Designing an antibody Fv against a bacterial DUF2249 domain-containing protein

Target sequence: MSFMTADQAKILSDVANLNIEMYKPRLAQLIEDNARLGNTAVLTVFPKHLPLEEIRGLSAELTELGYNVRFEVQEFYYSFNVYWL

Starting Fv, numbered sequentially along each chain: VH: QVQLVESGGGVVRPGRSLRLSCAASGFTFSDYAMNWVRQAPGKGLEWVAYINYDGDKKYYRDSVKGRFTISRDDSKNTLYLQMNSLRTEDTAVYYCAREKVTEVNGEPGFSWMTVWGLGTTVTVSS VL: DIVMTQSPLSLSVTPGEPASISCRSSQSLVRSNGENELDWYLQKPGHSPQLLIYLASNRASGVPDRFSGSGSGTEYTLKISRVEAEDVGVYYCMQTLQAPLTFGQGTKLEIK

The predicted pose of the binder on its target:
Amino acid sequence: MSFMTADQAKILSDVANLNIEMYKPRLAQLIEDNARLGNTAVLTVFPKHLPLEEIRGLSAELTELGYNVRFEVQEFYYSFNVYWL
Amino acid sequence: QVQLVESGGGVVRPGRSLRLSCAASGFTFSDYAMNWVRQAPGKGLEWVAYINYDGDKKYYRDSVKGRFTISRDDSKNTLYLQMNSLRTEDTAVYYCAREKVTEVNGEPGFSWMTVWGLGTTVTVSS
Amino acid sequence: DIVMTQSPLSLSVTPGEPASISCRSSQSLVRSNGENELDWYLQKPGHSPQLLIYLASNRASGVPDRFSGSGSGTEYTLKISRVEAEDVGVYYCMQTLQAPLTFGQGTKLEIK
């Protein structure tokens, strides 16, 4: 097993058009997996093709569940960090 | 080159109005929140106002609430400060400064100001 | 409002010697993620402010490694390991935890 090349990854990123609902289950699994490993945060990114309104909605949903959420609009992506310290 | 240039300062009498502009270039203006910070002659720095990337959240220091309005026009890459009912204590150099859009638990997460303008001078005197 | 108090307000330093500036906040600046919402700025004579340190301890791009920041909670320190003539100016701490954003009074650094 080997990692894909950066060129292969860029091709996949360039054609991706997933909506936020496709990302939510992945984030939920990341949170659970990291919690079971004893971690207290997930630090991740979302692509800029997603509307900022959806990123804010996801942040609000997790905040309602008791997480601390920090996101930043970066030039090429959103940074999206979830904490349960 | 990343640049912020303020304009619109001048000498006015108390009670009058001025509109400051801050022209941005060299970066994606809509990715950033913006601030106005002022400095009275011989004094320290004083934060004045903040506006989020889409203008949905605005914050002001208490001494300017109701008199000053921060706004932005992303199609012109320009930040504004409308200053009404000016007072002598508003005399200062006014800087615009940018910060990345940050949100913490549904509220603006203020961050450091990476780029500052050159400043524009406002003098309010009778 | 969070009050930021700097000490000293004026500092005269022999070139090549260290300098230390402290900044105290009226309440903790630590966010729930552990970050300290405290930044340092330098305003050189006749210039706009420039960022030196963000989140208490991170040097901004282009800032020499003789500048360092430390602290947590309500107590923060900016250190210059060997002061140079170009370091003259006024140093400000600023909190970004909540509006209104507030600066310390400033510390004027002069060469002796």

All structures and outcomes here are computed predictions, and none was checked by experiment.

1. Serine in place of heavy-chain Asn105 ranked lower than the starting design, which remained the template. This CDR-H3 asparagine lay against target Thr63 and Asn68, hydrogen-bonded to Asn68 and to the backbone of target Val69, and also paired its own backbone with Val69. The serine variant could not be placed reliably on the target. Serine is polar but shorter, so it probably could not reach the partners that the amide served.

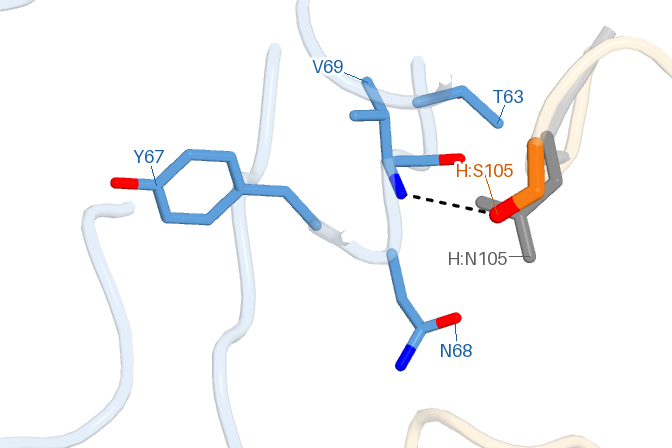
Serine in place of heavy-chain Asn105, with the old side chain gray, the new one orange, and target Thr63, Tyr67, Asn68 and Val69 blue. Throughout, dashed lines are the polar contacts of just the one model drawn; some don't hold up in repeat predictions, and the text doesn't count them.

2. Glutamate in place of heavy-chain Asn105 was predicted to weaken binding, and the asparagine stayed. No dependable complex emerged to show what became of the contacts with target Asn68 and Val69. Glutamate is longer than asparagine, and its charged side chain cannot donate a hydrogen bond, which may make it a poor partner for the exposed backbone of a strand.

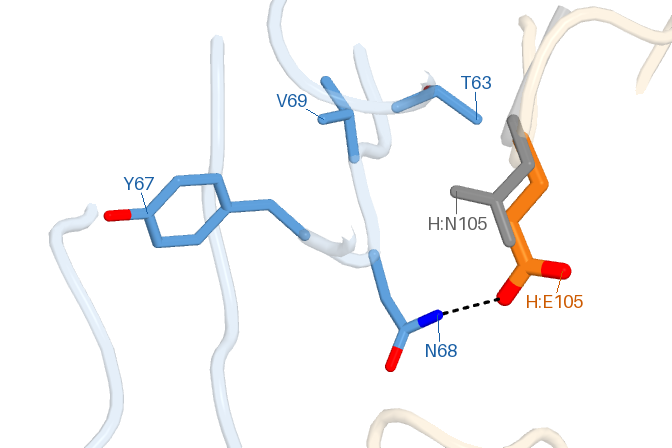
Glutamate in place of heavy-chain Asn105, beside target Thr63, Tyr67, Asn68 and Val69.

3. Serine in place of heavy-chain Thr102, together with aspartate in place of light-chain Glu35, ranked higher and became the template. Thr102 had rested against target Arg70 and Glu72, whereas serine touched only Glu72. In CDR-L1, aspartate preserved the salt bridge that glutamate had made with target Arg70. Each mutation trimmed a carbon while keeping the functional group, perhaps allowing a closer fit. No new contact explained the gain, and neither mutation could be credited separately in this round.

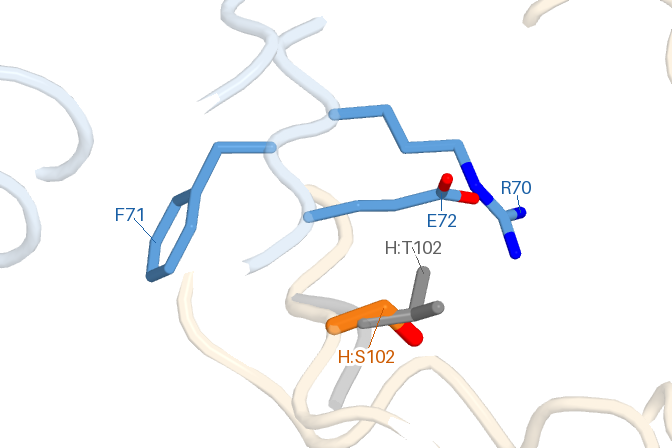
Serine in place of heavy-chain Thr102, with target Arg70, Phe71 and Glu72.

4. Arginine in place of heavy-chain Trp112 made the design more likely to bind, by the model, and was carried forward. The CDR-H3 tryptophan had only grazed target Arg70 and Glu72, while arginine formed a salt bridge with Glu72. Light-chain Asp35 and Leu55 also gained packing against target Arg70. This charged face of the strand seemed better served by a flexible, complementary charge than by a bulky ring with little to rest on.

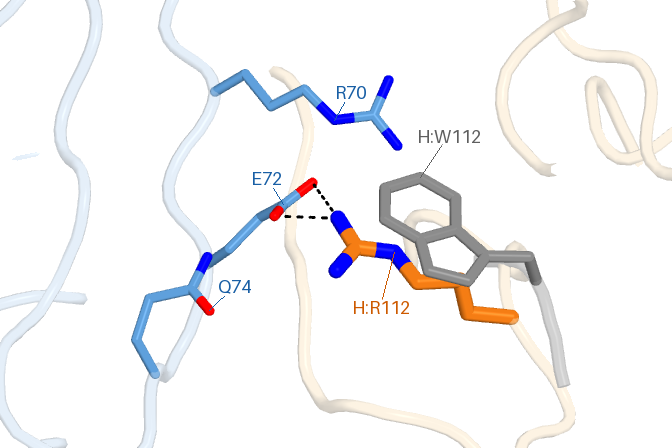
Arginine in place of heavy-chain Trp112, with target Arg70, Glu72 and Gln74.

5. Aspartate in place of heavy-chain Glu107 and arginine in place of light-chain Glu37 were together predicted to strengthen binding, and both entered the template. Position 107 had no lasting target contact before or after, and Arg37 gave up the salt bridge to target Arg70 without replacing it. Elsewhere, heavy-chain Lys100 gained packing against target Glu72 and a hydrogen bond to the backbone of Val73, and heavy-chain Asp31 took over from heavy-chain Tyr53 against target Leu52. Light-chain Ser32 lost its hydrogen bond to target Asn68, but light-chain Arg31 no longer sat near the like charge of target Arg70. The benefit may have come from this broader resettling, though it could not be assigned to either mutation.

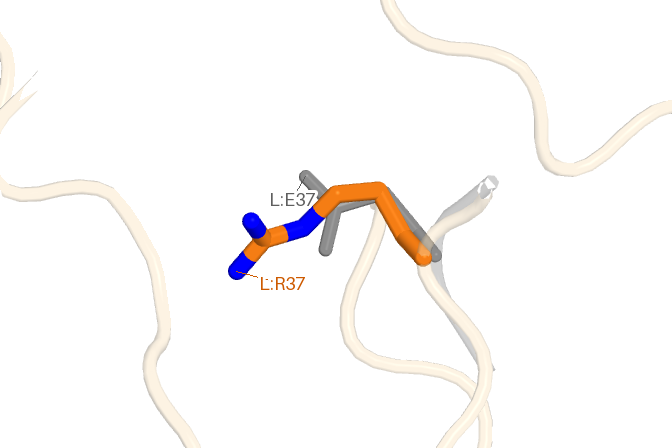
Arginine in place of light-chain Glu37, with the old binder laid onto the new pose and no target residue close enough to draw.

6. Leucine in place of heavy-chain Asn105, with threonine in place of heavy-chain Gly106, ranked far lower, and both were dropped. The model found no convincing way to dock this variant. Leucine's side chain cannot reproduce the asparagine's hydrogen bonds to target Asn68 and Val69. Gly106 had only brushed Ser59 and Thr63 on the target helix, and a branched residue there might crowd the helix or restrict the loop's turn. Either mutation, or both, could have been responsible.

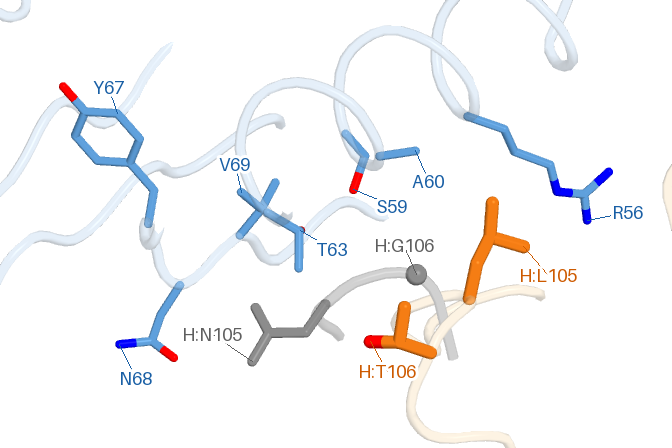
Leucine and threonine in place of heavy-chain Asn105 and Gly106, laid onto the earlier design's pose near target Ser59, Thr63, Asn68 and Val69.

7. Serine in place of heavy-chain Pro108 left the ranking essentially unchanged, and the template kept proline. Neither residue made a persistent contact with the target. Proline restricts the backbone much more than serine does, so this part of CDR-H3 apparently did not depend on that rigidity.

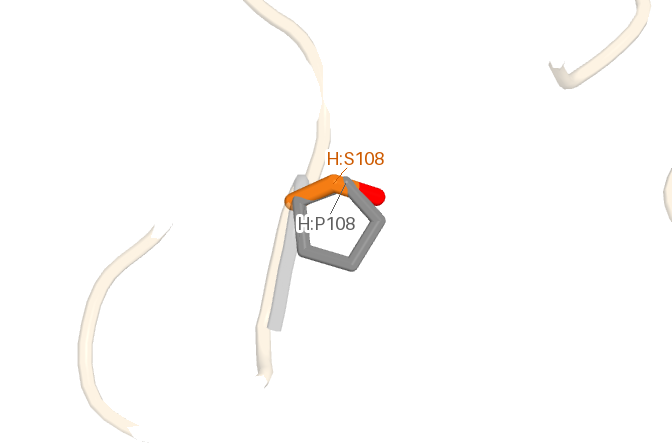
Serine in place of heavy-chain Pro108, with no target residue near enough to show.

8. Threonine in place of heavy-chain Ser102 was predicted to weaken binding sharply, so serine was retained. In the template, Ser102 by now both touched target Glu72 and hydrogen-bonded to it, whereas the threonine variant had no trustworthy bound structure. The extra methyl group may have hindered the hydroxyl's approach to Glu72. Threonine had been accommodated in the starting design, however, so any such penalty probably depended on the surrounding residues.

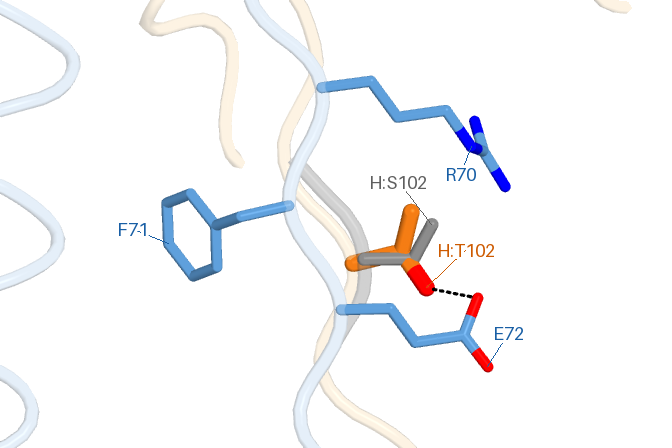
Threonine in place of heavy-chain Ser102, with target Arg70, Phe71 and Glu72.

9. With arginine in place of heavy-chain Tyr32 and threonine in place of light-chain Asp35, the design was much less likely to bind, by the model, and the template stood. Position 32, in CDR-H1, only skimmed target Val73 with either side chain. Neutral Thr35 lost the salt bridge to target Arg70 and made no stable contact instead. That loss was the more visible explanation, although a cost from the new arginine could not be excluded.

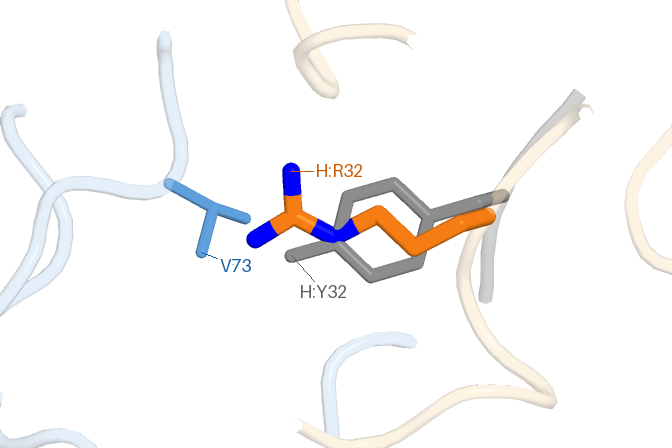
Arginine in place of heavy-chain Tyr32, near target Val73.

10. Lysine in place of heavy-chain Glu103 plus lysine in place of heavy-chain Arg112 ranked far below the template and was discarded. Glu103 had packed against target Arg56 and Phe71, forming a salt bridge with the former and pairing backbones with the latter, while Arg112 had bridged to target Glu72. The variant's placement was too uncertain to read contacts from. Reversing the charge beside target Arg56 was plausibly the harsher change, since position 112 stayed positive, but the two were not tested apart.

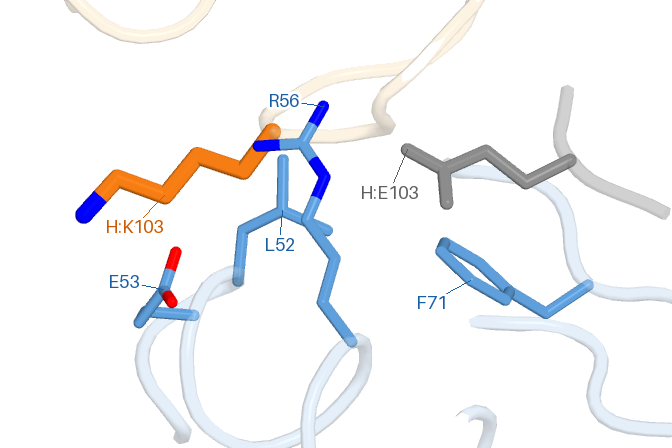
Lysine in place of heavy-chain Glu103, laid onto the earlier design's pose with target Leu52, Glu53, Arg56 and Phe71.

11. Glutamate in place of heavy-chain Asn105, this time on the current template, ranked lower and was not kept. Glutamate retained the backbone pairing with target Val69 and still lay against Asn68. It lost the packing against target Thr63 and the side-chain hydrogen bonds to Asn68 and Val69, and heavy-chain Lys100 stopped packing against target Glu72. This supported the inference that the amide itself mattered, beyond the backbone that carried it.

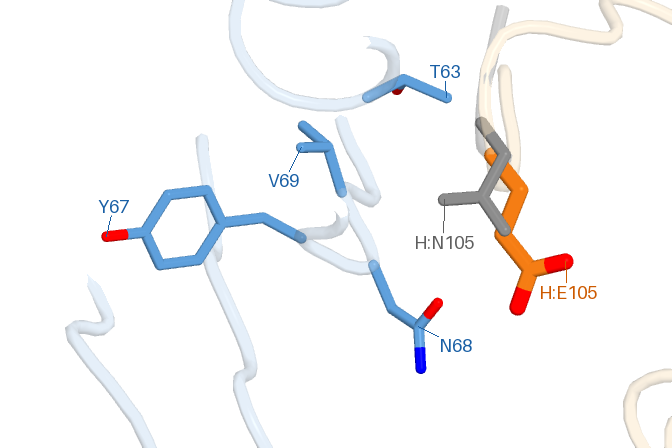
Glutamate in place of heavy-chain Asn105, shown with target Thr63, Tyr67, Asn68 and Val69.

12. Tryptophan in place of light-chain Asp35 was predicted to weaken binding greatly, and aspartate stayed. The indole rested against target Arg70, but the salt bridge was gone. Aromatic rings often pair well with arginine, yet here packing appeared to be a poor substitute for a small negative partner, in line with round 9.

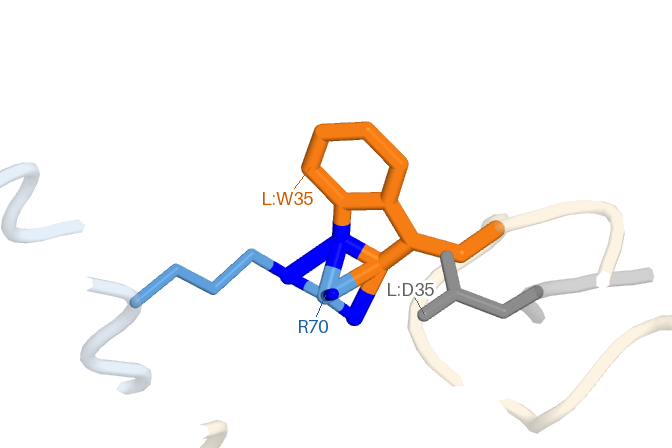
Tryptophan in place of light-chain Asp35, beside target Arg70.

13. Aspartate in place of heavy-chain Tyr53 made binding less likely, by the model, leaving the template as it was. The CDR-H2 tyrosine had leaned on target Arg56, and aspartate instead formed a salt bridge with it and touched Leu52. Heavy-chain Asp31 also gained a salt bridge to target Lys48. However, heavy-chain Asp31 and Val101 both lost their packing against target Leu52, and heavy-chain Lys100 lost its hydrogen bond to the backbone of target Val73. The added charge pairs seemingly did not repay those losses, perhaps because Arg56 already had a partner in heavy-chain Glu103.

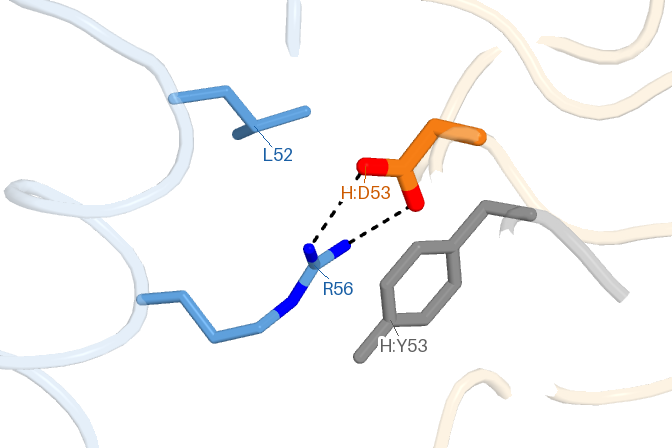
Aspartate in place of heavy-chain Tyr53, with target Leu52 and Arg56.

14. Threonine in place of heavy-chain Ser102, combined with glutamine in place of heavy-chain Arg112, ranked lower, and neither was adopted. Threonine still touched target Glu72 but lacked serine's hydrogen bond, and glutamine lost the salt bridge to the same residue. Heavy-chain Lys100 formed its own salt bridge with Glu72 while giving up hydrogen bonds to target Gln74 and the Val73 backbone. That partial compensation might explain why the drop was smaller than with threonine alone in round 8.

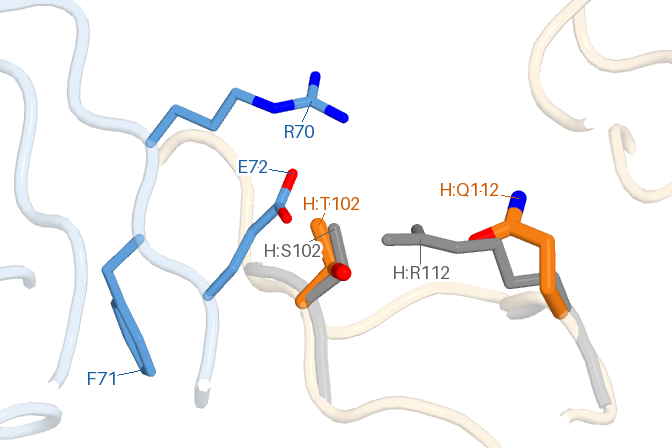
Threonine and glutamine in place of heavy-chain Ser102 and Arg112, with target Arg70, Phe71 and Glu72.

15. Glutamate in place of heavy-chain Asn105 and asparagine in place of light-chain Asp35 were predicted to weaken binding severely, so the template was unchanged. No credible bound arrangement was found. Asparagine is about the size of aspartate but lacks the charge that paired with target Arg70. Since the glutamate mutation alone had cost less in round 11, neutralizing Asp35 probably added to the damage expected at target Asn68 and Val69.

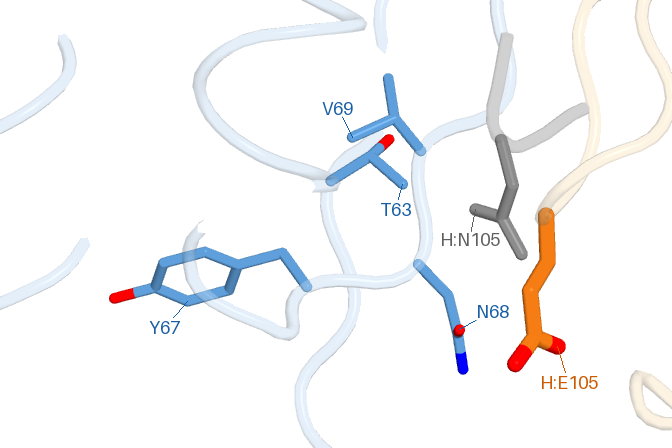
Glutamate in place of heavy-chain Asn105, near target Thr63, Tyr67, Asn68 and Val69.

16. Arginine in place of heavy-chain Gly109 ranked higher and became the template. Neither residue held a steady contact with the target, and the contact gained lay elsewhere, in a backbone hydrogen bond from heavy-chain Asp31 to target Arg56. Replacing a flexible glycine may have steadied CDR-H3, but the contacts did not directly explain the improvement.

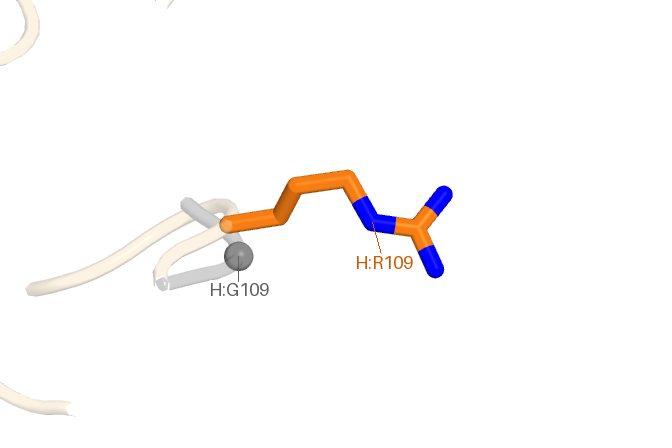
Arginine in place of heavy-chain Gly109, with no target residue close enough to appear.

The best design overall came from round 16 and ranked far higher than the start, with a confidently predicted interface. It carried heavy-chain Ser102, Asp107, Arg109 and Arg112, along with light-chain Asp35 and Arg37.

Final Fv: VH: QVQLVESGGGVVRPGRSLRLSCAASGFTFSDYAMNWVRQAPGKGLEWVAYINYDGDKKYYRDSVKGRFTISRDDSKNTLYLQMNSLRTEDTAVYYCAREKVSEVNGDPRFSRMTVWGLGTTVTVSS VL: DIVMTQSPLSLSVTPGEPASISCRSSQSLVRSNGDNRLDWYLQKPGHSPQLLIYLASNRASGVPDRFSGSGSGTEYTLKISRVEAEDVGVYYCMQTLQAPLTFGQGTKLEIK

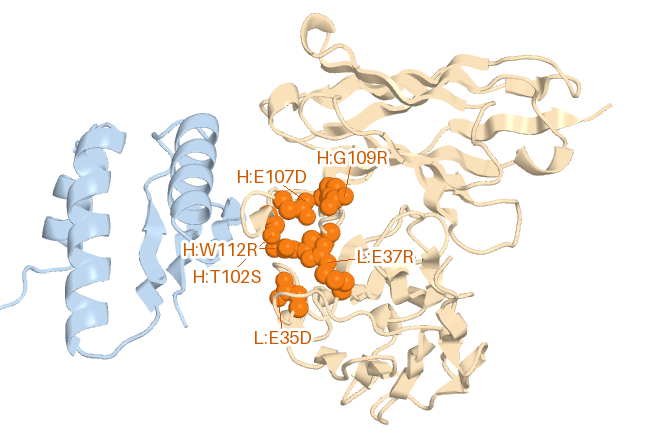
The whole final complex, with the target pale blue, the binder pale orange and the side chains that differ from the start as orange spheres.

The predictions favored a binder whose CDR-H3 ran along the target's strand, with heavy-chain Val101, Glu103 and Asn105 pairing backbones with target Val73, Phe71 and Val69, respectively. Asparagine outranked every alternative tried at heavy-chain 105, probably because its short amide could hydrogen-bond to both target Asn68 and the Val69 backbone. Packing came from heavy-chain Val101 and Asp31 at target Leu52, heavy-chain Val104 at target Arg70 and heavy-chain Tyr53 at target Arg56, while heavy-chain Lys100 hydrogen-bonded to the target's Val73 backbone.

Around that core, the favored designs met target Arg56 with heavy-chain Glu103, target Arg70 with a short acid at light-chain 35, and target Glu72 with heavy-chain Arg112 and the small hydroxyl side chain of heavy-chain Ser102. Heavy-chain positions 107 to 109 made no steady contact and tolerated the mutations tried, with arginine preferred to glycine at 109. The predictions argued against replacing heavy-chain Asn105, removing the charge at light-chain 35, returning to threonine at heavy-chain 102 or trading the ring of heavy-chain Tyr53 for another acid. A positive charge at heavy-chain 103 also looked unfavorable, although it was seen only alongside a second mutation.